# Designing a nanobody against microtubule-actin cross-linking factor 1

The target is microtubule-actin cross-linking factor 1, isoforms 6/7-like isoform X1, from Biomphalaria glabrata.

Target sequence: MSKDIRLMAEARDKNLTTALKLSERFYDMSVDVMSGLRDLKDCMYNQELPGLDPEAIKEQQAELAGFKKELEKARELVGECRQIGHDLSNVCGQSGAIEIQKQMEDLSHMTDEVNDKIRDRGDELRGAFQHADHFKKLVDIFQQHSNSQLIQSINSWLPQAEHQLALMKQPSPDPNTLQRQIEELKMSIE

Starting nanobody, numbered sequentially along its chain: QVQLVESGGGLVQAGGSLRLSCAASGLTLSKYNVAWFRRAPGKEREFVAAIYARDGRTYYADSVKGRFTISRDHAKNTVSLQMNSLRPEDTAVYYCAARPAYRIGRISDQESYEYWGQGTRVTVSA

Folding the sequences together gives this model.
């Protein structure tokens, strides 16, 4: 009779000690993960507009890859929190199990919200890069055409200018002819 | 280039005070979680204190709670550690470290920090 009561008290003490250890571990981990997820969420809500050139957008895409990496770490830790919370729910009362479920739902909701923002940002940057890259290619084409047209104009003008100067190399000794040569030069310059 | 530079170390008698400062160039510290770590002679580097970027919340190692205060100066782009009631066991090289505000993981985990200063020595004489 007293032996049975002592065994029951020892089992209850072991259960309380186990619940304390699991509770401390669950609380410490879940609070740390939630804190990081809130900061990641704030980063996602305060992102700058996509850059105007392809290189600036590439840098923003690299930054987003860093955010994706942090979210994957959060998912791993949330998975660990879920396992600890499950173990804790097995050794605590019904109201404790409900609190644990609420905390796990909050972690999952925050993770999903950050994931949605990261996906949306990825789509935004992909679209912006496509437009910026296309525009840059058009500008490069126009500059290439403009430079080519300028070079072609110079190349066609130089032989004509050299020919006109060659015609001027032999001034006539006759005054009347020389006067006409001067007037013709003046007109050709116009 | 990112650079963190600690200052304010020195020799002080037990019971005395020192104020360490961490100045940054190449990054805006108000967007970073900033922590102080220390390494005593013959020991591993350990966490001392941190300040979060988001809300300025602070976190302290048990060994320094109530004696050390971490604070941030946005205008100077600095983080400071006020160390009061110093003990000989506080003797160490103190390092400033920074990690992005969004970094997932415990604030005391030194592996989560990507920028580090070279350290400033604090010696507390008996």
């Amino acid at each position: 009779m007293s032996k049975d009561i002592r065994l029951m008290a020892e089992a209850r003490d072991k259960n309380l000690t186990t619940a304390l250890k699991l509770s401390e571990r669950f609380y410490d981990m879940s609070v740390d993960v939630m804190s990081g997820l809130r900061d990641l969420k704030d980063c996602m809500y305060n992102q700058e507009l996509p850059g105007l050139d392809p290189e600036a957008i590439k840098e923003q895409q690299a930054e987003l890859a860093g955010f994706k990496k942090e979210l994957e770490k959060a998912r791993e830790l949330v998975g660990e929190c879920r396992q600890i919370g499950h173990d804790l729910s097995n050794v605590c009362g019904q109201s404790g199990a409900i609190e644990i479920q609420k905390q796990m739902e909050d972690l999952s909701h925050m993770t999903d919200e950050v994931n949605d923002k990261i996906r949306d940002r990825g789509d935004e940057l992909r679209g912006a890069f496509q437009h910026a890259d296309h525009f840059k290619k058009l500008v490069d084409i126009f500059q290439q055409h403009s430079n080519s047209q300028l070079i072609q104009s110079i190349n066609s003008w130089l032989p004509q200018a050299e020919h006109q100067l060659a015609l001027m190399k032999q001034p006539s000794p006759d005054p009347n002819t020389l006067q006409r040569q001067i007037e013709e030069l003046k007109m050709s310059i116009e | 280039q990112v650079q963190l530079v600690e200052s304010g170390g020195g020799l002080v008698q037990a019971g005395g005070s020192l104020r360490l400062s961490c100045a940054a160039s190449g990054l805006t510290l108000s967007k970073y979680n900033v922590a102080w770590f220390r390494r005593a002679p013959g020991k591993e580097r350990e966490f001392v204190a941190a300040i979060y970027a988001r809300d300025g919340r602070t976190y302290y190692a048990d060994s320094v709670k109530g004696r050390f205060t971490i604070s941030r100066d946005h205008a100077k782009n600095t983080v400071s550690l006020q160390m009061n009631s110093l003990r000989p066991e506080d003797t160490a090289v103190y390092y400033c470290a920074a990690r992005p505000a969004y970094r997932i993981g415990r604030i005391s985990d030194q592996e989560s920090y990507e920028y580090w200063g070279q350290g400033t020595r604090v010696t507390v004489s008996a």

All structures and effects on binding described here are computed predictions, not measurements.

## CDR3 and the target helices

Problem 1. Would the Y102L/I104R/R106H variant be predicted to bind less well than the starting design, our first reference?

Solution. Yes, far less well. In the reference's CDR3 loop, Y102 lies against target D39, L40, C43, F67 and E70, I104 fits among target G36, E70, K73 and A74, and R106 grazes target D32. The variant cannot be placed reliably on the target. A long, positive arginine beside target K73 is a plausible difficulty, but this step cannot separate the three replacements.

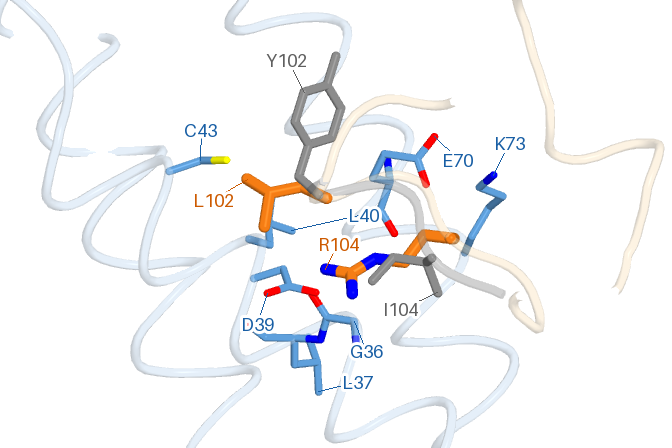
I104R/Y102L laid onto the reference pose near target G36, L40, E70 and K73, with old side chains gray, new ones orange and target residues blue. These views use one predicted model apiece and draw its polar contacts as dashes; a bond that most other predictions lack is treated as absent in the text.

Problem 2. How would R106N change the modelled interaction with the target?

Solution. It would weaken it, so the reference stays. Both arginine and asparagine only brush target D32, and the contacts do not explain the loss. Removing a positive charge near this acidic residue may cost some longer-range attraction.

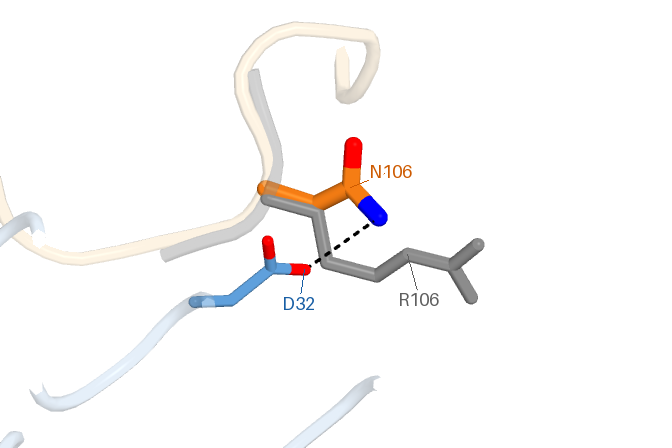
R106N beside target D32.

Problem 3. Is predicted binding increased, decreased or unchanged by Y102S?

Solution. Essentially unchanged, and the replacement is not kept. Of the tyrosine's broad footprint, serine retains only the contact with target F67. Binder R54, in CDR2, also loses its salt bridge to target D42. The ring apparently contributes less in this design than its many neighbours would suggest.

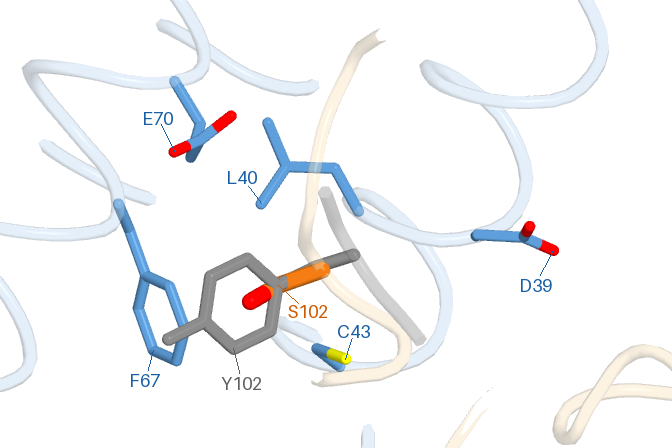
Y102S among target D39, L40, C43, F67 and E70.

Problem 4. Would the S108A variant be expected to bind less well than the reference?

Solution. No, about as well. Neither serine nor alanine makes a lasting contact with the target from this CDR3 position, so removing the hydroxyl probably takes nothing from the interface. The reference keeps S108.

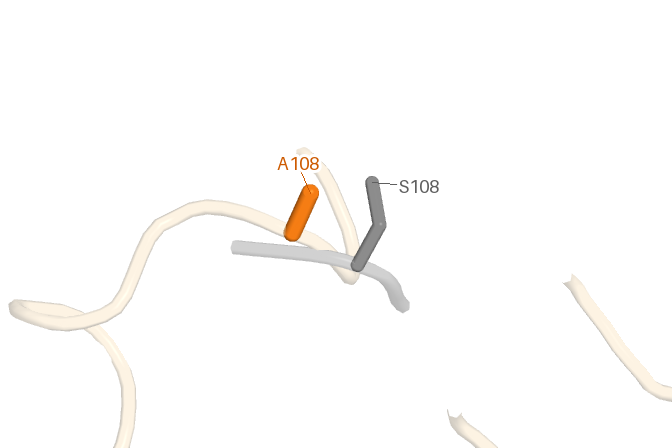
S108A, with no target residue close enough to be drawn.

Problem 5. How would R54S/R103N/I104L change the predicted interaction?

Solution. It would weaken it greatly. In the reference, binder R54 rests against target R38 and D39 and pairs with target D42, while binder R103 forms a salt bridge with target E70. Serine and asparagine remove both positive charges, and leucine reshapes the side chain beside target G36 and A74. No dependable binding arrangement emerges, and any of these changes could contribute.

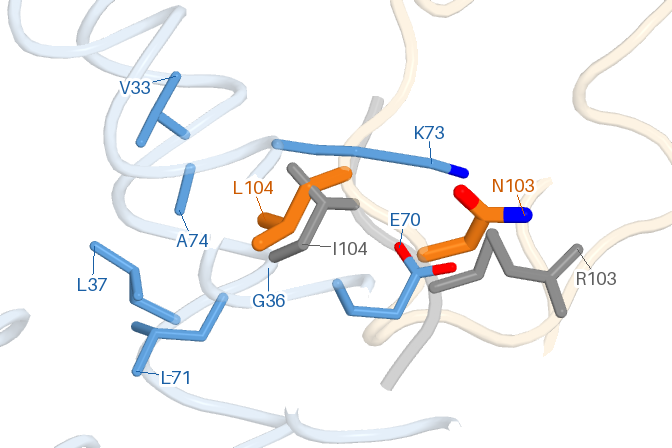
I104L/R103N near target G36, L37, E70, K73 and A74.

## Along CDR3, from position 99 to 106

Problem 6. Classify the computed effect of R99Y on binding as increased, decreased or unchanged.

Solution. Increased, by a large margin, and the R99Y variant becomes the reference. Neither residue at position 99 steadily touches the target, so the changes appear elsewhere. In binder CDR2, Y52 now meets target S35, and Y59 rests against and hydrogen bonds to target D28. Binder R103 is no longer close to the like charge of target K73, while binder Y102 gives up its contact with target E70. The replacement probably acts indirectly, by altering how the loops sit.

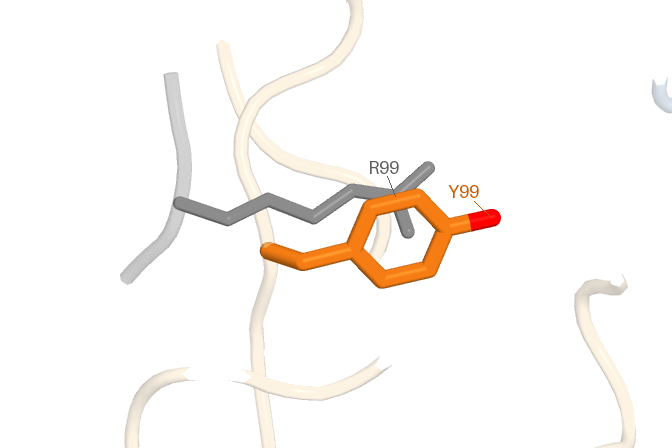
R99Y, with no target residue near enough to show.

Problem 7. Would the I104L variant be predicted to bind less well than this reference?

Solution. Yes, far less well. Binder I104 now nestles among target G36, L37, E70, K73 and A74, with backbone hydrogen bonds to E70 and K73. With leucine, the nanobody has no convincing placement. The two side chains are equal in size and both hydrophobic, but isoleucine branches closer to the backbone. The site therefore seems to depend on shape, or on the loop conformation that this branching supports.

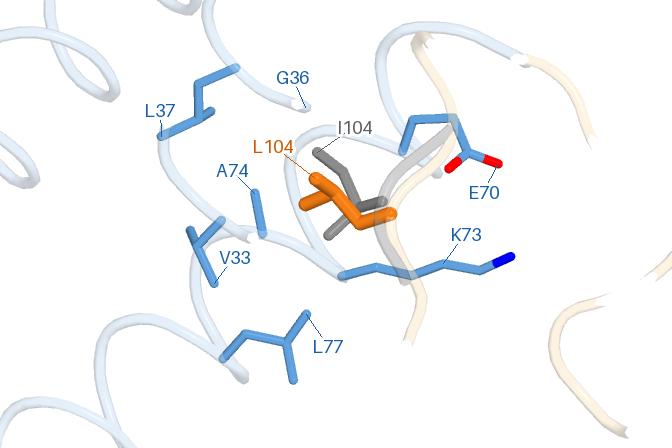
I104L among target V33, G36, L37, E70, K73, A74 and L77.

Problem 8. How would I104D change the modelled interaction?

Solution. It would weaken it greatly. The nanobody adopts a different pose, in which the aspartate leaves the isoleucine's site and forms a salt bridge with target R38. Burying a carboxylate near target L37, A74 and the acidic E70 is presumably costly. A new salt bridge need not be a gain when the original fit is lost.

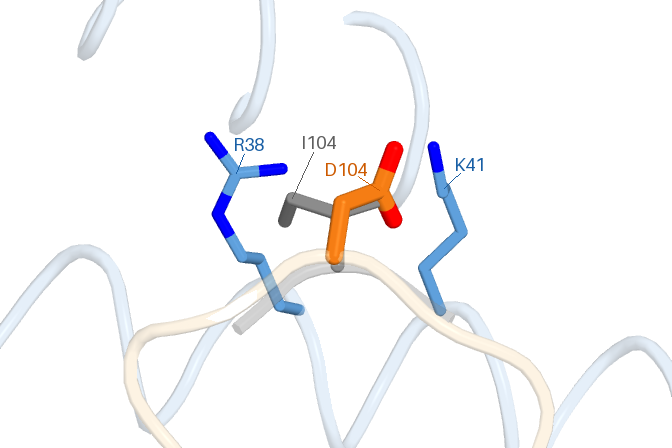
I104D near target R38 and K41, with the old binder laid onto the new pose.

Problem 9. Does R106W leave predicted binding increased, decreased or unchanged?

Solution. Sharply decreased. In the present reference, binder R106 lies along target M29 and D32 and forms a salt bridge with D32. Tryptophan exchanges that flexible, charged chain for a rigid, neutral ring system, and the complex can no longer be modelled with confidence. Lost charge, added bulk or both may be responsible.

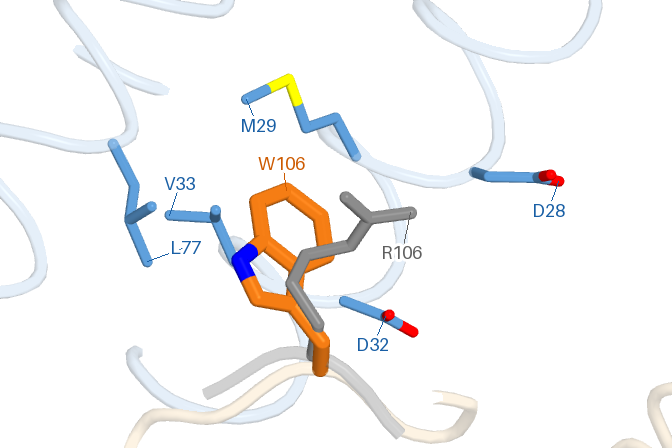
R106W near target D28, M29, D32, V33 and L77.

Problem 10. Would the R54Y/A101I/I104E variant be expected to bind less well than the reference?

Solution. Yes, much less well. In the reference, binder R54 forms salt bridges with target D39 and D42 and a hydrogen bond to the backbone of target R38, while binder A101 touches target D39. Tyrosine cannot keep those charge pairs, isoleucine adds bulk at 101, and glutamate brings a charge to 104. The variant finds no reliable pose, and the share of each replacement is unknown.

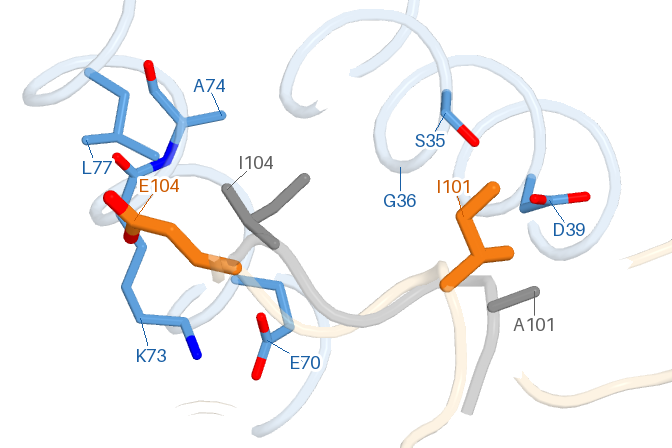
I104E/A101I laid onto the reference pose near target S35, G36, D39, E70 and K73.

Problem 11. How would I104E alone change the predicted interaction?

Solution. It would weaken it greatly. The isoleucine's fit between the target helices gives way to an uncertain placement, so this replacement is enough to produce a loss like that of the previous step. As with aspartate, an acid seems ill suited to this snug site, even with target K73 nearby. Leucine's result reminds us that charge need not be the whole explanation.

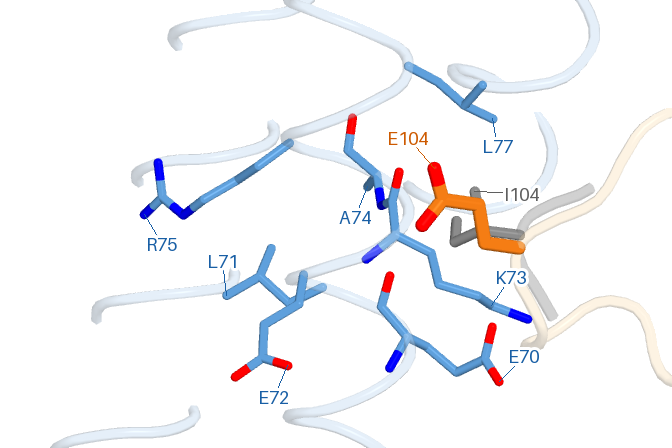
I104E laid onto the reference pose near target E70, K73, A74 and L77.

## CDR2, CDR3 and the target's acidic side chains

Problem 12. Classify the computed effect of Y59K on binding as increased, decreased or unchanged.

Solution. About unchanged, and the reference keeps Y59. Lysine trades the tyrosine's hydrogen bond and packing with target D28 for a salt bridge to the same residue. Meanwhile, binder Y52 gains contact with target D32, and binder R106 loses both its packing and its salt bridge there. These gains and losses may roughly cancel.

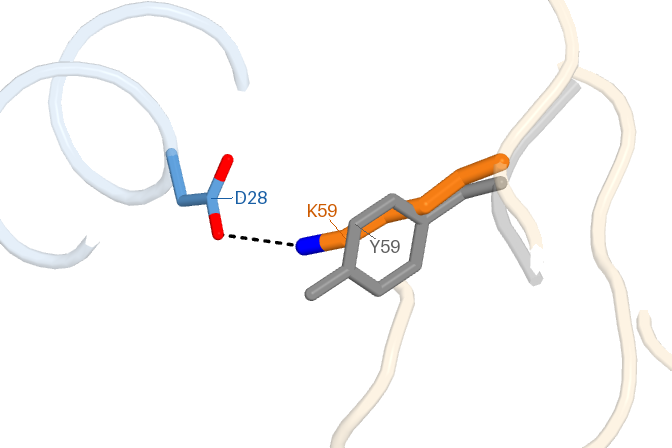
Y59K beside target D28.

Problem 13. Would the Y102E/R103Q/I104Y variant be predicted to bind less well than the reference?

Solution. Yes, far less well. Glutamate puts a negative charge where binder Y102 meets target D39, L40, C43 and F67. Glutamine cannot keep binder R103's salt bridge to target E70, and tyrosine brings a large ring to the isoleucine's site. No trustworthy pose results. Position 104 is a natural suspect, although this step does not isolate it.

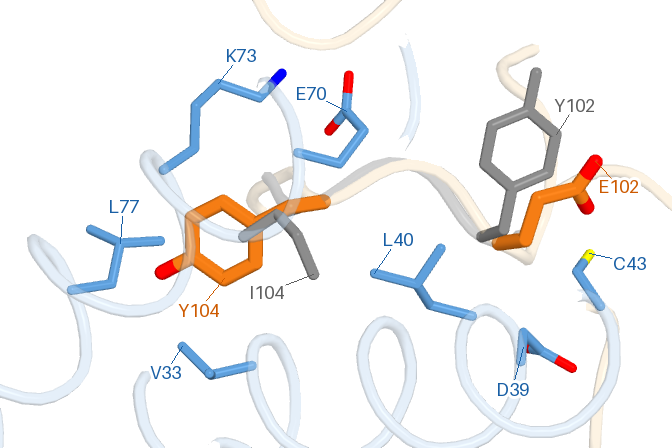
I104Y/Y102E laid onto the reference pose near target D39, L40, C43, E70 and K73.

Problem 14. How would P100A change the modelled interaction?

Solution. It would strengthen it, and P100A joins R99Y in the reference. Neither proline nor alanine has a persistent target contact. Further along CDR3, Y102 regains its contact with target E70, although R103 again approaches the like charge of target K73. Proline restricts the backbone, so alanine may let the loop settle more comfortably. The mixed contact changes do not establish the cause.

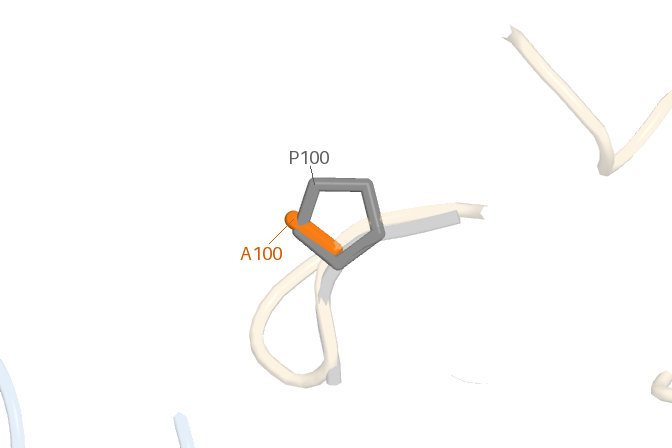
P100A, with no target residue within drawing range.

Problem 15. Is predicted binding increased, decreased or unchanged by V34T/R57G/A101S?

Solution. Increased, and all three replacements enter the reference. Binder position 34, in CDR1, has no steady contact before or after. In CDR2, glycine removes R57's glancing touch on target V31. Serine at 101 keeps alanine's packing against target D39 and adds a hydrogen bond to it. A small hydroxyl suits a neighbouring carboxylate, making this the most visible explanation, but no variant tests it alone.

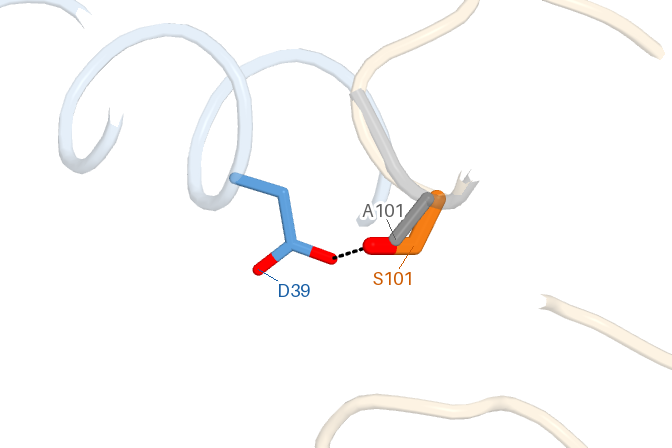
A101S beside target D39.

Problem 16. Would the R106Y variant be expected to bind less well than this reference?

Solution. Yes, much less well. Tyrosine keeps the contact with target M29 and reaches target L77, but loses arginine's packing and salt bridge with target D32. Asparagine, tryptophan and tyrosine all fare worse here, which suggests a preference for a long, positive side chain. The salt bridge alone may not account for it, since the Y59K variant loses that bond at little apparent cost.

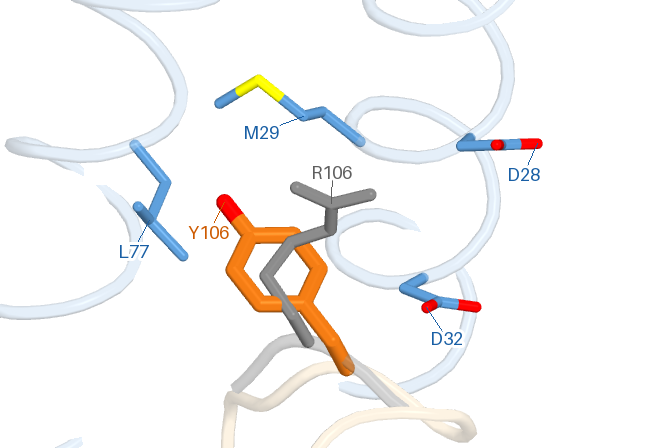
R106Y near target D28, M29, D32 and L77.

Problem 17. How would Y52H/R54W/G105N change the predicted interaction?

Solution. It would weaken it greatly, and the reference stands. Histidine keeps binder Y52's hydrogen bond to target D32 and its contact with target S35, but packs against target D32 in place of V31. Tryptophan still lies on target R38 and D39, without arginine's salt bridges to target D39 and D42. Asparagine at 105 hydrogen bonds to target K73, whereas glycine only skims target D32 and L77. Binder Y59 also loses its hold on target D28. The lost CDR2 interactions plausibly outweigh the new bond, though the replacements cannot be judged separately.

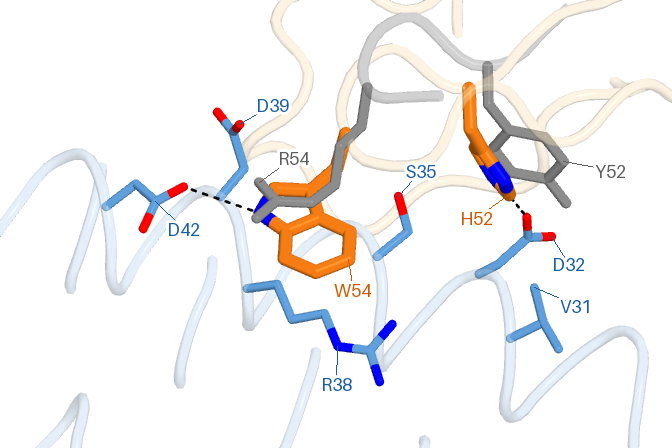
R54W/Y52H near target V31, D32, S35, R38, D39 and D42.

## The whole interface

The best design overall comes from step 15. It carries V34T/R57G/R99Y/P100A/A101S, has a confidently modelled interface, and is predicted to bind far better than the starting nanobody.

Final sequence: QVQLVESGGGLVQAGGSLRLSCAASGLTLSKYNTAWFRRAPGKEREFVAAIYARDGGTYYADSVKGRFTISRDHAKNTVSLQMNSLRPEDTAVYYCAAYASYRIGRISDQESYEYWGQGTRVTVSA

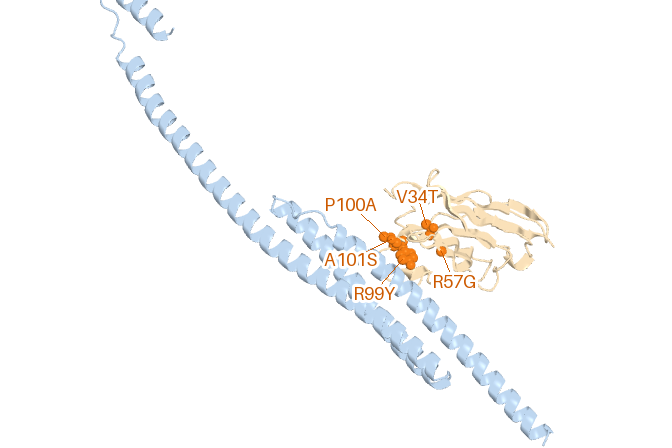
The final complex, with the target pale blue, the binder pale orange and the side chains that differ from the start as orange spheres.

What does this target want from a binder? The predictions most clearly favor isoleucine at binder position 104, set among target G36, L37, E70, K73 and A74 and supported by backbone hydrogen bonds. They also favor arginine at 106, against target M29 and D32.

Around these, the favored design meets the target's acidic residues with positive charges and hydrogen bond donors. Binder R54 pairs with target D39 and D42, and binder R103 with target E70, although neither arginine is tested alone. Binder Y52 and the backbone of binder I107 bond to target D32, binder S101 to target D39, and binder Y59 to target D28. Lysine serves about as well at 59. Binder Y102 covers the patch around target L40, C43 and F67, yet serine is tolerated there in the starting design. Away from direct contact, the predictions favor tyrosine at 99 and alanine at 100, probably through loop shape.

They argue against leucine or an acid at 104, against asparagine or a large aromatic at 106, and, less certainly, against removing the positive charges at 54 and 103.